# Designing a nanobody against a CheY-like protein

The target is a CheY-like chemotaxis protein from Christiangramia, possibly a single domain of it.

Target sequence: MANPKFDRIFIIDDESIINSIQKLFIQEFFPENSLERYDDSSLALDKLTSLGDEVNEVLIFVDLNMPILSGQQLLDKLQESGIHYNVTVYVLTFSNDVEEVEKIRSHPYVRKVIRKPLTKDKLAELDITNS

Starting nanobody: QVQLVESGGGLVQPGGSLRLSCVDSRSILSSFFNNWYRQAPGKERELVAALVWDGISLYADSVKGRFTISRDNAKNTVYLQMRDLKPEDTAVYYCNLMDPDTFLRLPWGQGTQVTVSS

Co-folded model of the target and the binder:
């Protein structure tokens, strides 16, 4: 799981200082992958729905609260599109809204909801980085 | 007991410059991310600049291109050079250290007031 087993890795968040630090941490765990970052969730959705047949495994780190399409809306639309690949999603949030968090936690694509900040310790504990 | 002492604030006209200093009495700057935050009246404190790994500086969009963070290890000081100051930069500025492994921060100091006014 720590080795690159993902064909594509997406990061969907704004470019805040904290999110930029988190991206640096993710890159350390996936040094062989290019991290594809989107700060426009509708553009991210367009890209995710257009991936070619050679793509089999996709990893997504996505903020729950975004303008245009929320993390919830993005994942719902992605599921409706009928993607051909396997997707593993980690949702990042500062939210204290229990109802909002529990809704996204129940989404079929979501592996785990992680309280921001995404530290190196939290990354090291993920299934995809232990093996 | 760690103490961070901010200084260099003041009253400046729009378009002016100031350099803020943050002195760390325990000489631990190189072990931590060195951050500058600001807090305007009635607003939440926001992170505006960070010096992470050697040679990597990160900035909030609102100050990018105008502010520069740097460190002098010999003087145990981190600086925030602010240029082309605007009224919206008016705030109390705080420095802090952030643990790169846990993101935990030290208690806040007193800060230094920056006022940009005609």
């Amino acid at each position: 799981m720590a080795n690159p087993k993902f064909d594509r890795i997406f990061i969907i968040d704004d470019e805040s200082i904290i999110n930029s630090i988190q991206k640096l941490f993710i890159q350390e765990f996936f040094p062989e992958n290019s991290l594809e970052r989107y700060d426009d969730s509708s553009l991210a959705l367009d890209k995710l729905t257009s991936l070619g047949d050679e793509v089999n495994e996709v990893l997504i780190f996505v903020d729950l609260n975004m303008p245009i399409l929320s993390g919830q809306q993005l994942l719902d639309k992605l599921q409706e599109s009928g993607i051909h690949y396997n997707v593993t999603v980690y949702v990042l949030t500062f939210s204290n809204d229990v109802e909002e968090v529990e809704k996204i936690r129940s989404h079929p694509y979501v592996r785990k909801v992680i309280r921001k900040p995404l530290t190196k310790d939290k990354l090291a504990e993920l299934d995809i980085t232990n093996s | 007991q760690v103490q961070l002492v901010e200084s260099g604030g003041g009253l400046v006209q729009p378009g002016g410059s100031l350099r803020l200093s943050c002195v760390d009495s325990r000489s631990i700057l190189s072990s931590f991310f060195n951050n500058w935050y600001r807090q305007a009246p009635g607003k939440e404190r926001e992170l505006v600049a960070a010096l992470v790994w050697d040679g990597i500086s990160l900035y909030a969009d609102s100050v990018k291109g105008r502010f520069t963070i740097s460190r002098d290890n010999a003087k145990n000081t981190v600086y925030l050079q602010m240029r082309d100051l605007k009224p919206e930069d008016t705030a109390v500025y705080y420095c802090n250290l952030m643990d790169p492994d846990t993101f935990l921060r030290l208690p806040w100091g007193q800060g230094t007031q920056v006022t940009v006014s005609s």

The target's site combines the helical residues Ile17, Ile18, Ser20, Ile21, Leu24, Phe25 and Glu28 with the loop residues Glu15, Pro117 and Thr119. Numbering runs sequentially along each chain, without an antibody scheme, and every replacement is in the binder. All structures and binding outcomes here are computed, not measured.

## 1. W53M/G55D/S57G

Is the CDR2 mutant W53M/G55D/S57G an improvement on the starting design?

Prediction: Yes, an improvement, and it is carried forward.

Trp53 lies against the target's Leu24, Phe25 and Lys120. The slimmer, flexible Met53 keeps Leu24 and Phe25 and trades Lys120 for Glu28, while the binder's Ile56 gains contact with Leu24. Positions 55 and 57 make no lasting contact before or after. The loop may fit better around Leu24, but no single replacement can be credited.

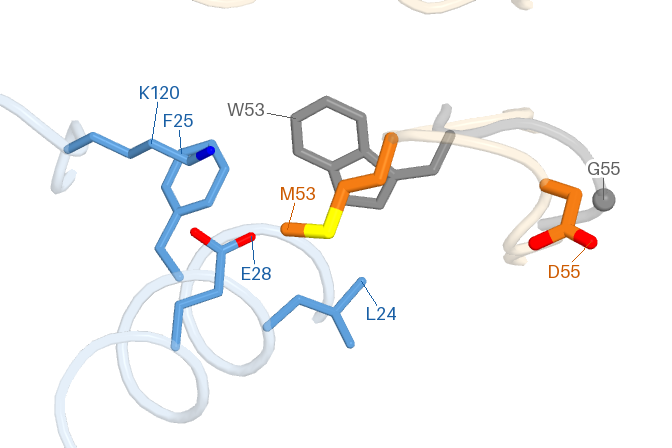
W53M and G55D, old side chains gray and new ones orange, with the target's Leu24, Phe25, Glu28 and Lys120 in blue. In every panel, a dashed line is a polar contact in that particular model; only those that persist from model to model count as bonds in the text.

## 2. D54K/L106G

Is D54K/L106G likely to hurt the interaction?

Prediction: No, it should help, and both replacements are kept.

Lys54 reverses a charge in CDR2, and Gly106 removes a hydrophobic side chain from CDR3. Neither position steadily touches the target in either form, so contacts do not explain the gain.

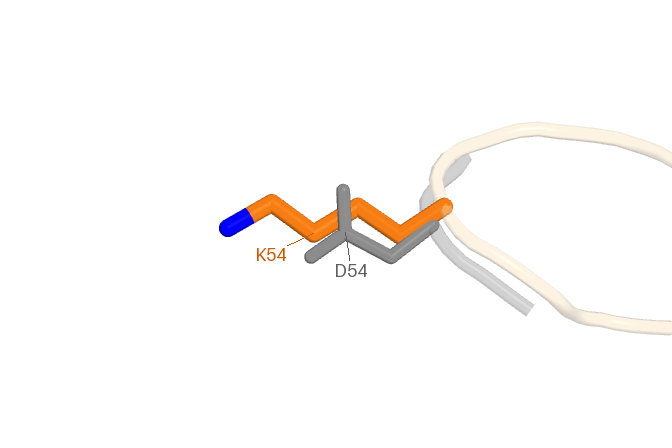
D54K, with no target residue close enough to draw.

## 3. M53Y/L58I/F103I

After M53Y/L58I/F103I, does the binder attach better?

Prediction: No, it attaches far less well.

In the best design so far, Met53 meets the target's Leu24 and Glu28, Leu58 in CDR2 covers Ile17, Ser20 and Ile21, and Phe103 in CDR3 spans Ile18, Ile21, Phe25 and Pro117. The mutant cannot be placed reliably. Isoleucine branches near the backbone and may fit these surfaces poorly, though the bulkier Tyr53 could also contribute.

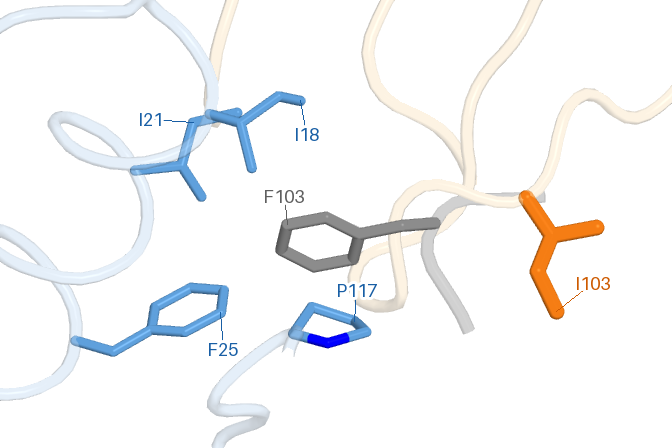
F103I laid onto the earlier design's pose, with the target's Ile18, Ile21, Phe25 and Pro117.

## 4. M53W/G57A

Is M53W/G57A bad news for binding?

Prediction: Yes, binding suffers.

The restored Trp53 keeps the target's Leu24 and Glu28, adds Phe25 and forms a hydrogen bond to Glu28. The binder's Leu58 also reaches Leu24, while Ala57, like the glycine before it, has no steady partner. Added contacts evidently do not guarantee a better prediction.

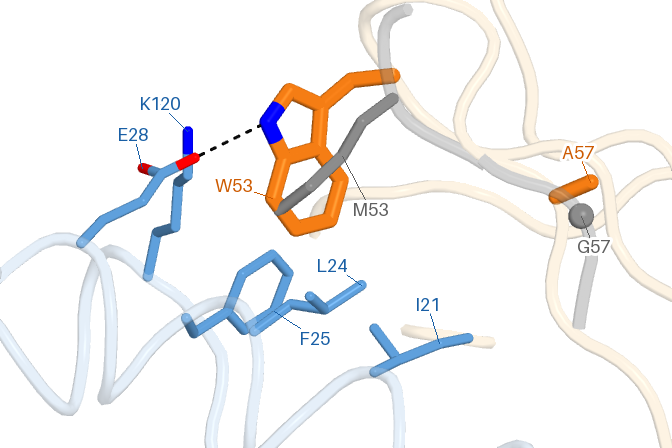
M53W and G57A with the target's Ile21, Leu24, Phe25, Glu28 and Lys120.

## 5. M53W/D55G

Where does M53W/D55G land relative to the best design so far?

Prediction: Below it.

Trp53 again adds the target's Phe25 to Leu24 and Glu28, and position 55 still lacks a stable contact. Tryptophan is common to this mutant and the previous one, which suggests that methionine suits the spot better, although neither tests it alone.

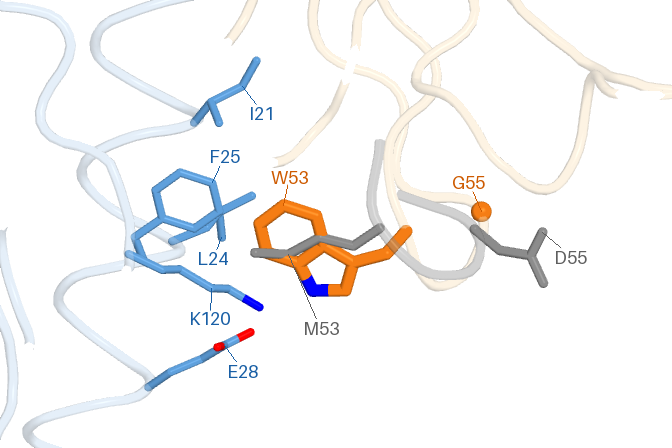
M53W and D55G with the target's Ile21, Leu24, Phe25, Glu28 and Lys120.

## 6. F33Y/P100V/F103Y

How would you characterise the effect of F33Y/P100V/F103Y?

Prediction: Strongly unfavourable, with no dependable binding pose.

Beforehand, Phe33 in CDR1 and Phe103 both rest on the target's Ile21 and Phe25, and Pro100 in CDR3 grazes Phe25. Tyrosine adds a hydroxyl that may be costly to bury on this nonpolar surface. Losing proline could also loosen the loop.

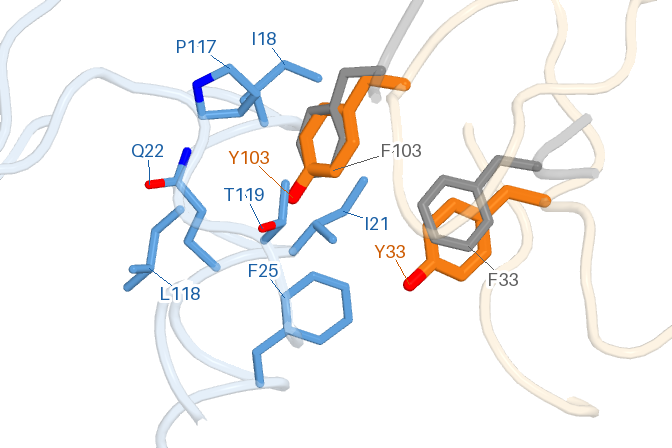
F103Y and F33Y with target residues including Ile18, Ile21, Phe25 and Pro117.

## 7. M53W/D55G/M98L

Is M53W/D55G/M98L an improvement on the best design so far?

Prediction: No, a large step backward.

This is mutant 5 plus M98L, so the further decline points to that CDR3 replacement. Met98 sits against the target's Ile18, whereas Leu98 only brushes Ile21, perhaps lacking methionine's reach. Meanwhile Trp53 touches Leu24 and Phe25 but not Glu28, and the binder's Leu58 gains Leu24.

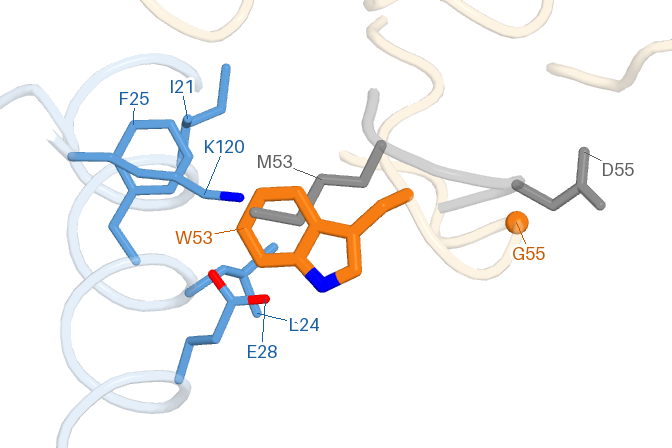
M53W and D55G with the target's Ile21, Leu24, Phe25, Glu28 and Lys120.

## 8. V52R/M53V

Is V52R/M53V likely to hurt the interaction?

Prediction: Yes, it likely hurts it badly.

Val52 in CDR2 normally nestles against the target's Ile21. No trustworthy pose emerges for the mutant. Arginine plausibly puts too much bulk and charge on a hydrophobic patch, and Val53 may be too short to reach the target's Leu24 and Glu28.

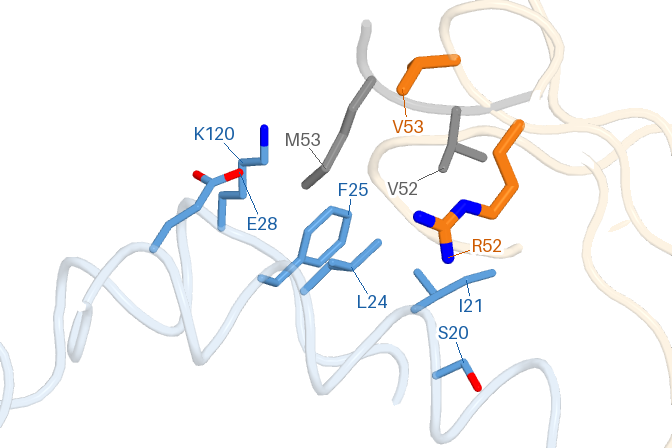
V52R and M53V with target residues including Ser20, Ile21, Leu24 and Glu28.

## 9. F32Y/V52F

After F32Y/V52F, does the binder attach better?

Prediction: No, far less well, and its placement is uncertain.

Phe32 in CDR1 has no steady contact to lose, so suspicion falls on position 52. Phenylalanine is hydrophobic like valine, but its ring may not fit beside the target's Ile21. Together with mutant 8, this suggests a size limit.

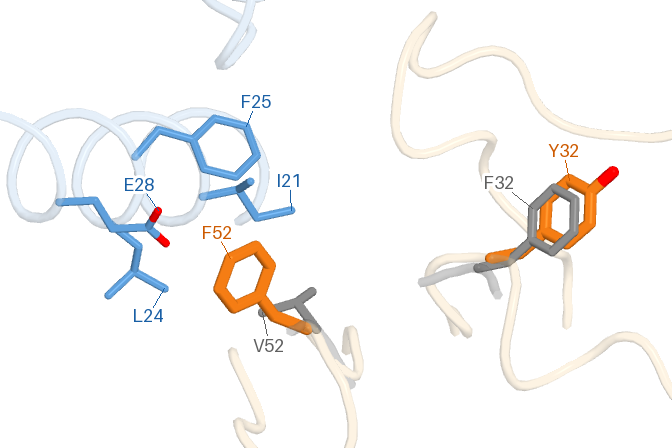
V52F and F32Y with the target's Ile21, Leu24, Phe25 and Glu28.

## 10. M53Y/F103I

Is M53Y/F103I bad news for binding?

Prediction: Yes, binding suffers greatly.

Tyr53 keeps the target's Leu24 and hydrogen-bonds to Glu28. Ile103 holds Phe25 and Pro117 but loses Ile18 and Ile21, and the binder's Phe33 also leaves Ile21. Thinner hydrophobic coverage may outweigh both the new bond and the separation of like charges on binder Asp61 and target Glu15.

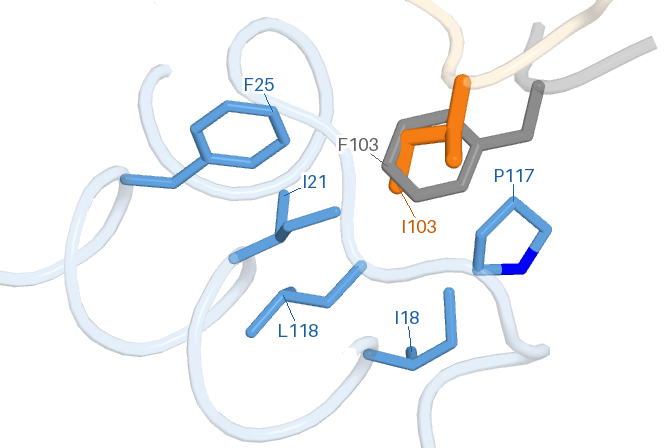
F103I with the target's Ile18, Ile21, Phe25, Pro117 and Leu118.

## 11. P100Y/F103L

Where does P100Y/F103L land relative to the best design so far?

Prediction: Far below it.

A large tyrosine replaces the rigid proline beside the target's Phe25, while position 103 gives up its aromatic ring. CDR3 may change shape, but the modelled complex is too uncertain to show which replacement matters.

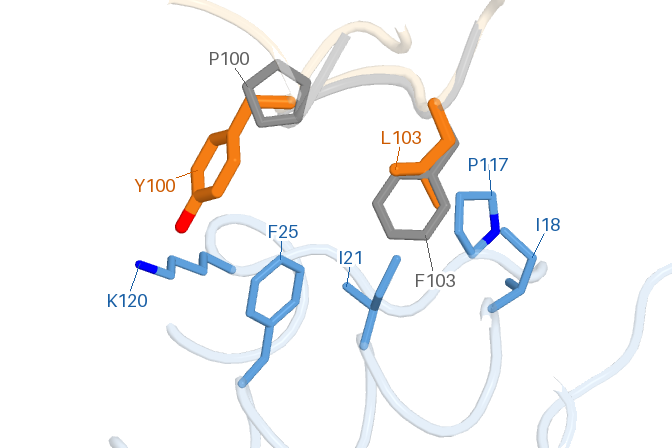
F103L and P100Y laid onto the earlier design's pose, with the target's Ile18, Ile21, Phe25, Pro117 and Lys120.

## 12. F103L/R105P

How would you characterise the effect of F103L/R105P?

Prediction: Favourable. Binding improves, and both replacements are kept.

Leu103 loses the target's Ile18 but retains Phe25, Pro117 and, unlike isoleucine in mutant 10, Ile21. Neither arginine nor proline at 105 makes a lasting contact, though proline might stiffen CDR3. The credit cannot be divided, but leucine is acceptable here, which makes P100Y the likelier problem in mutant 11.

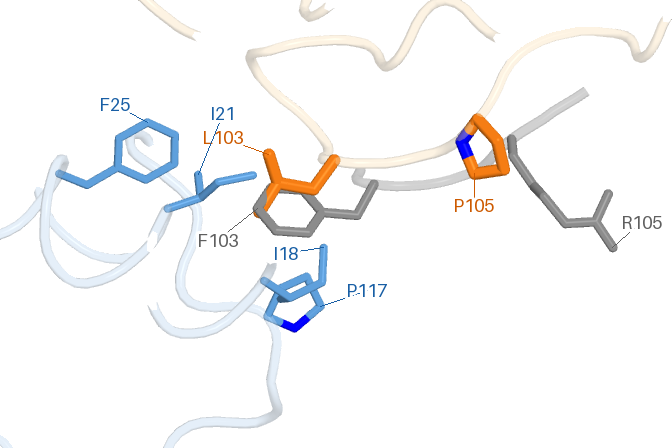
F103L and R105P with the target's Ile18, Ile21, Phe25 and Pro117.

## 13. A50L/M53H

Is A50L/M53H an improvement on the best design so far?

Prediction: No, a large step backward.

Ala50 in CDR2 only skims the target's Ile17, whereas Leu50 presses on Ile17 and Ile21. However, the more polar His53 loses Leu24 and Glu28, and the binder's Phe33, Val52 and Ile56 lose Phe25, Ile21 and Leu24 respectively. Leucine may wedge the surfaces apart, or histidine may fail to anchor the loop.

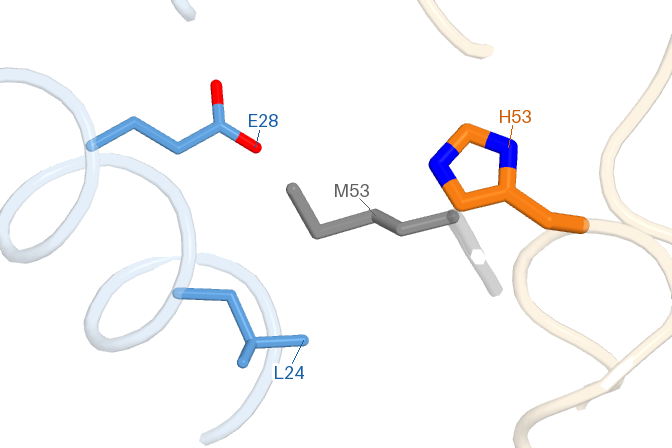
M53H with the target's Leu24 and Glu28.

## 14. F33V/A50I

Is F33V/A50I likely to hurt the interaction?

Prediction: Yes, severely, leaving no reliable pose.

Val33 lacks the ring that covers the target's Ile21 and Phe25, while Ile50 adds bulk near Ile17. A gap at one position, crowding at the other, or both could be responsible.

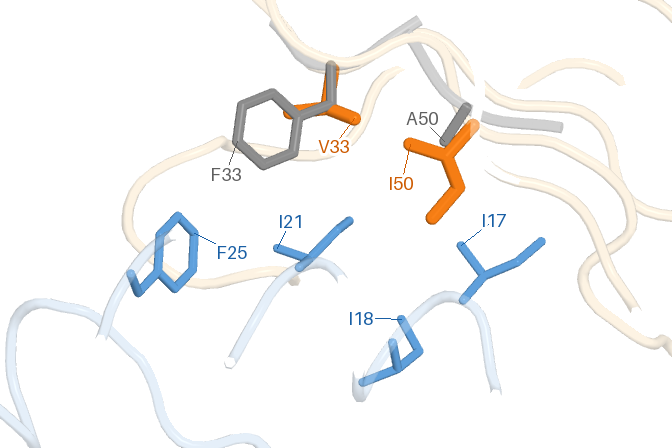
A50I and F33V with the target's Ile17, Ile18, Ile21 and Phe25.

## 15. F32Y/K54G/D99N

After F32Y/K54G/D99N, does the binder attach better?

Prediction: No, about as before, and the replacements are not kept.

These positions, one in each CDR, have no steady target contact before or after. Tolerance of Tyr32 here strengthens the case against V52F in mutant 9, and the positive charge at 54 appears dispensable.

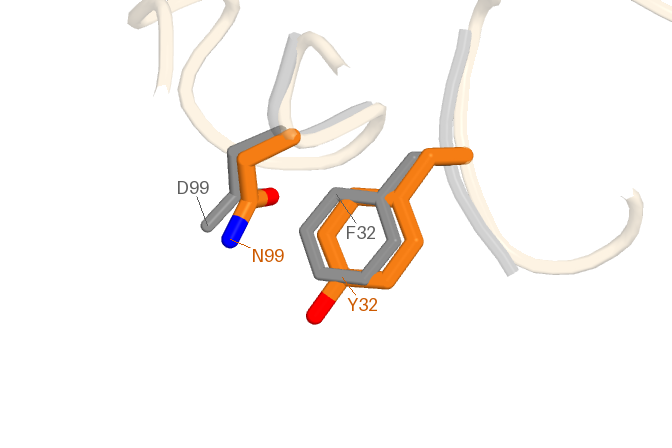
F32Y and D99N, with no target residue close enough to draw.

## What this target wants from a binder

The best design overall is mutant 12, carrying W53M/D54K/G55D/S57G/F103L/R105P/L106G. It is predicted to bind far better than the starting nanobody, with moderate confidence in its interface.

Final sequence: QVQLVESGGGLVQPGGSLRLSCVDSRSILSSFFNNWYRQAPGKERELVAALVMKDIGLYADSVKGRFTISRDNAKNTVYLQMRDLKPEDTAVYYCNLMDPDTLLPGPWGQGTQVTVSS

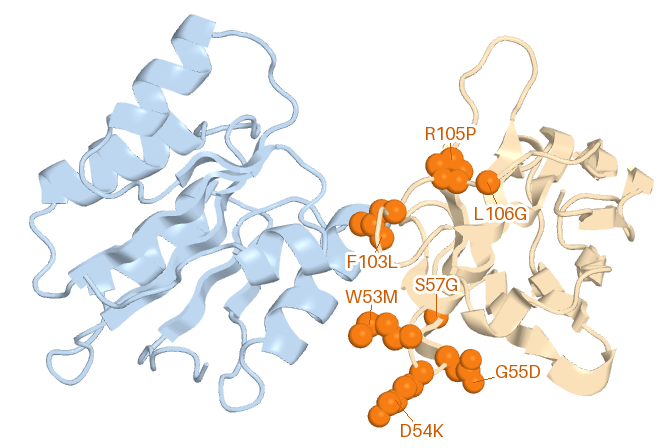
The whole final complex, target pale blue and binder pale orange, with side chains that differ from the start as orange spheres.

The predictions favour closely fitted hydrophobic side chains along the target's helical face. The binder's aromatic Phe33, small Val52, Leu58 and Leu103 surround the target's Ile21, with Phe33 and Leu103 also covering Phe25. Framework Leu47 meets the target's Ile17 and Ile18, the long Met98 reaches Ile18, and the flexible Met53 joins Ile56 on Leu24. Framework Lys64 forms a salt bridge with the target's Glu15, although the binder's like-charged Asp61 remains nearby.

They also favour keeping positions 50 and 52 small, methionine at 53 and 98, proline at 100, and leucine or phenylalanine at 103. They weigh against rings at 53, tyrosine at 33 or 103, valine at 33 and isoleucine at 103. Most of these preferences are inferred from combined replacements, so they remain tentative for any single position.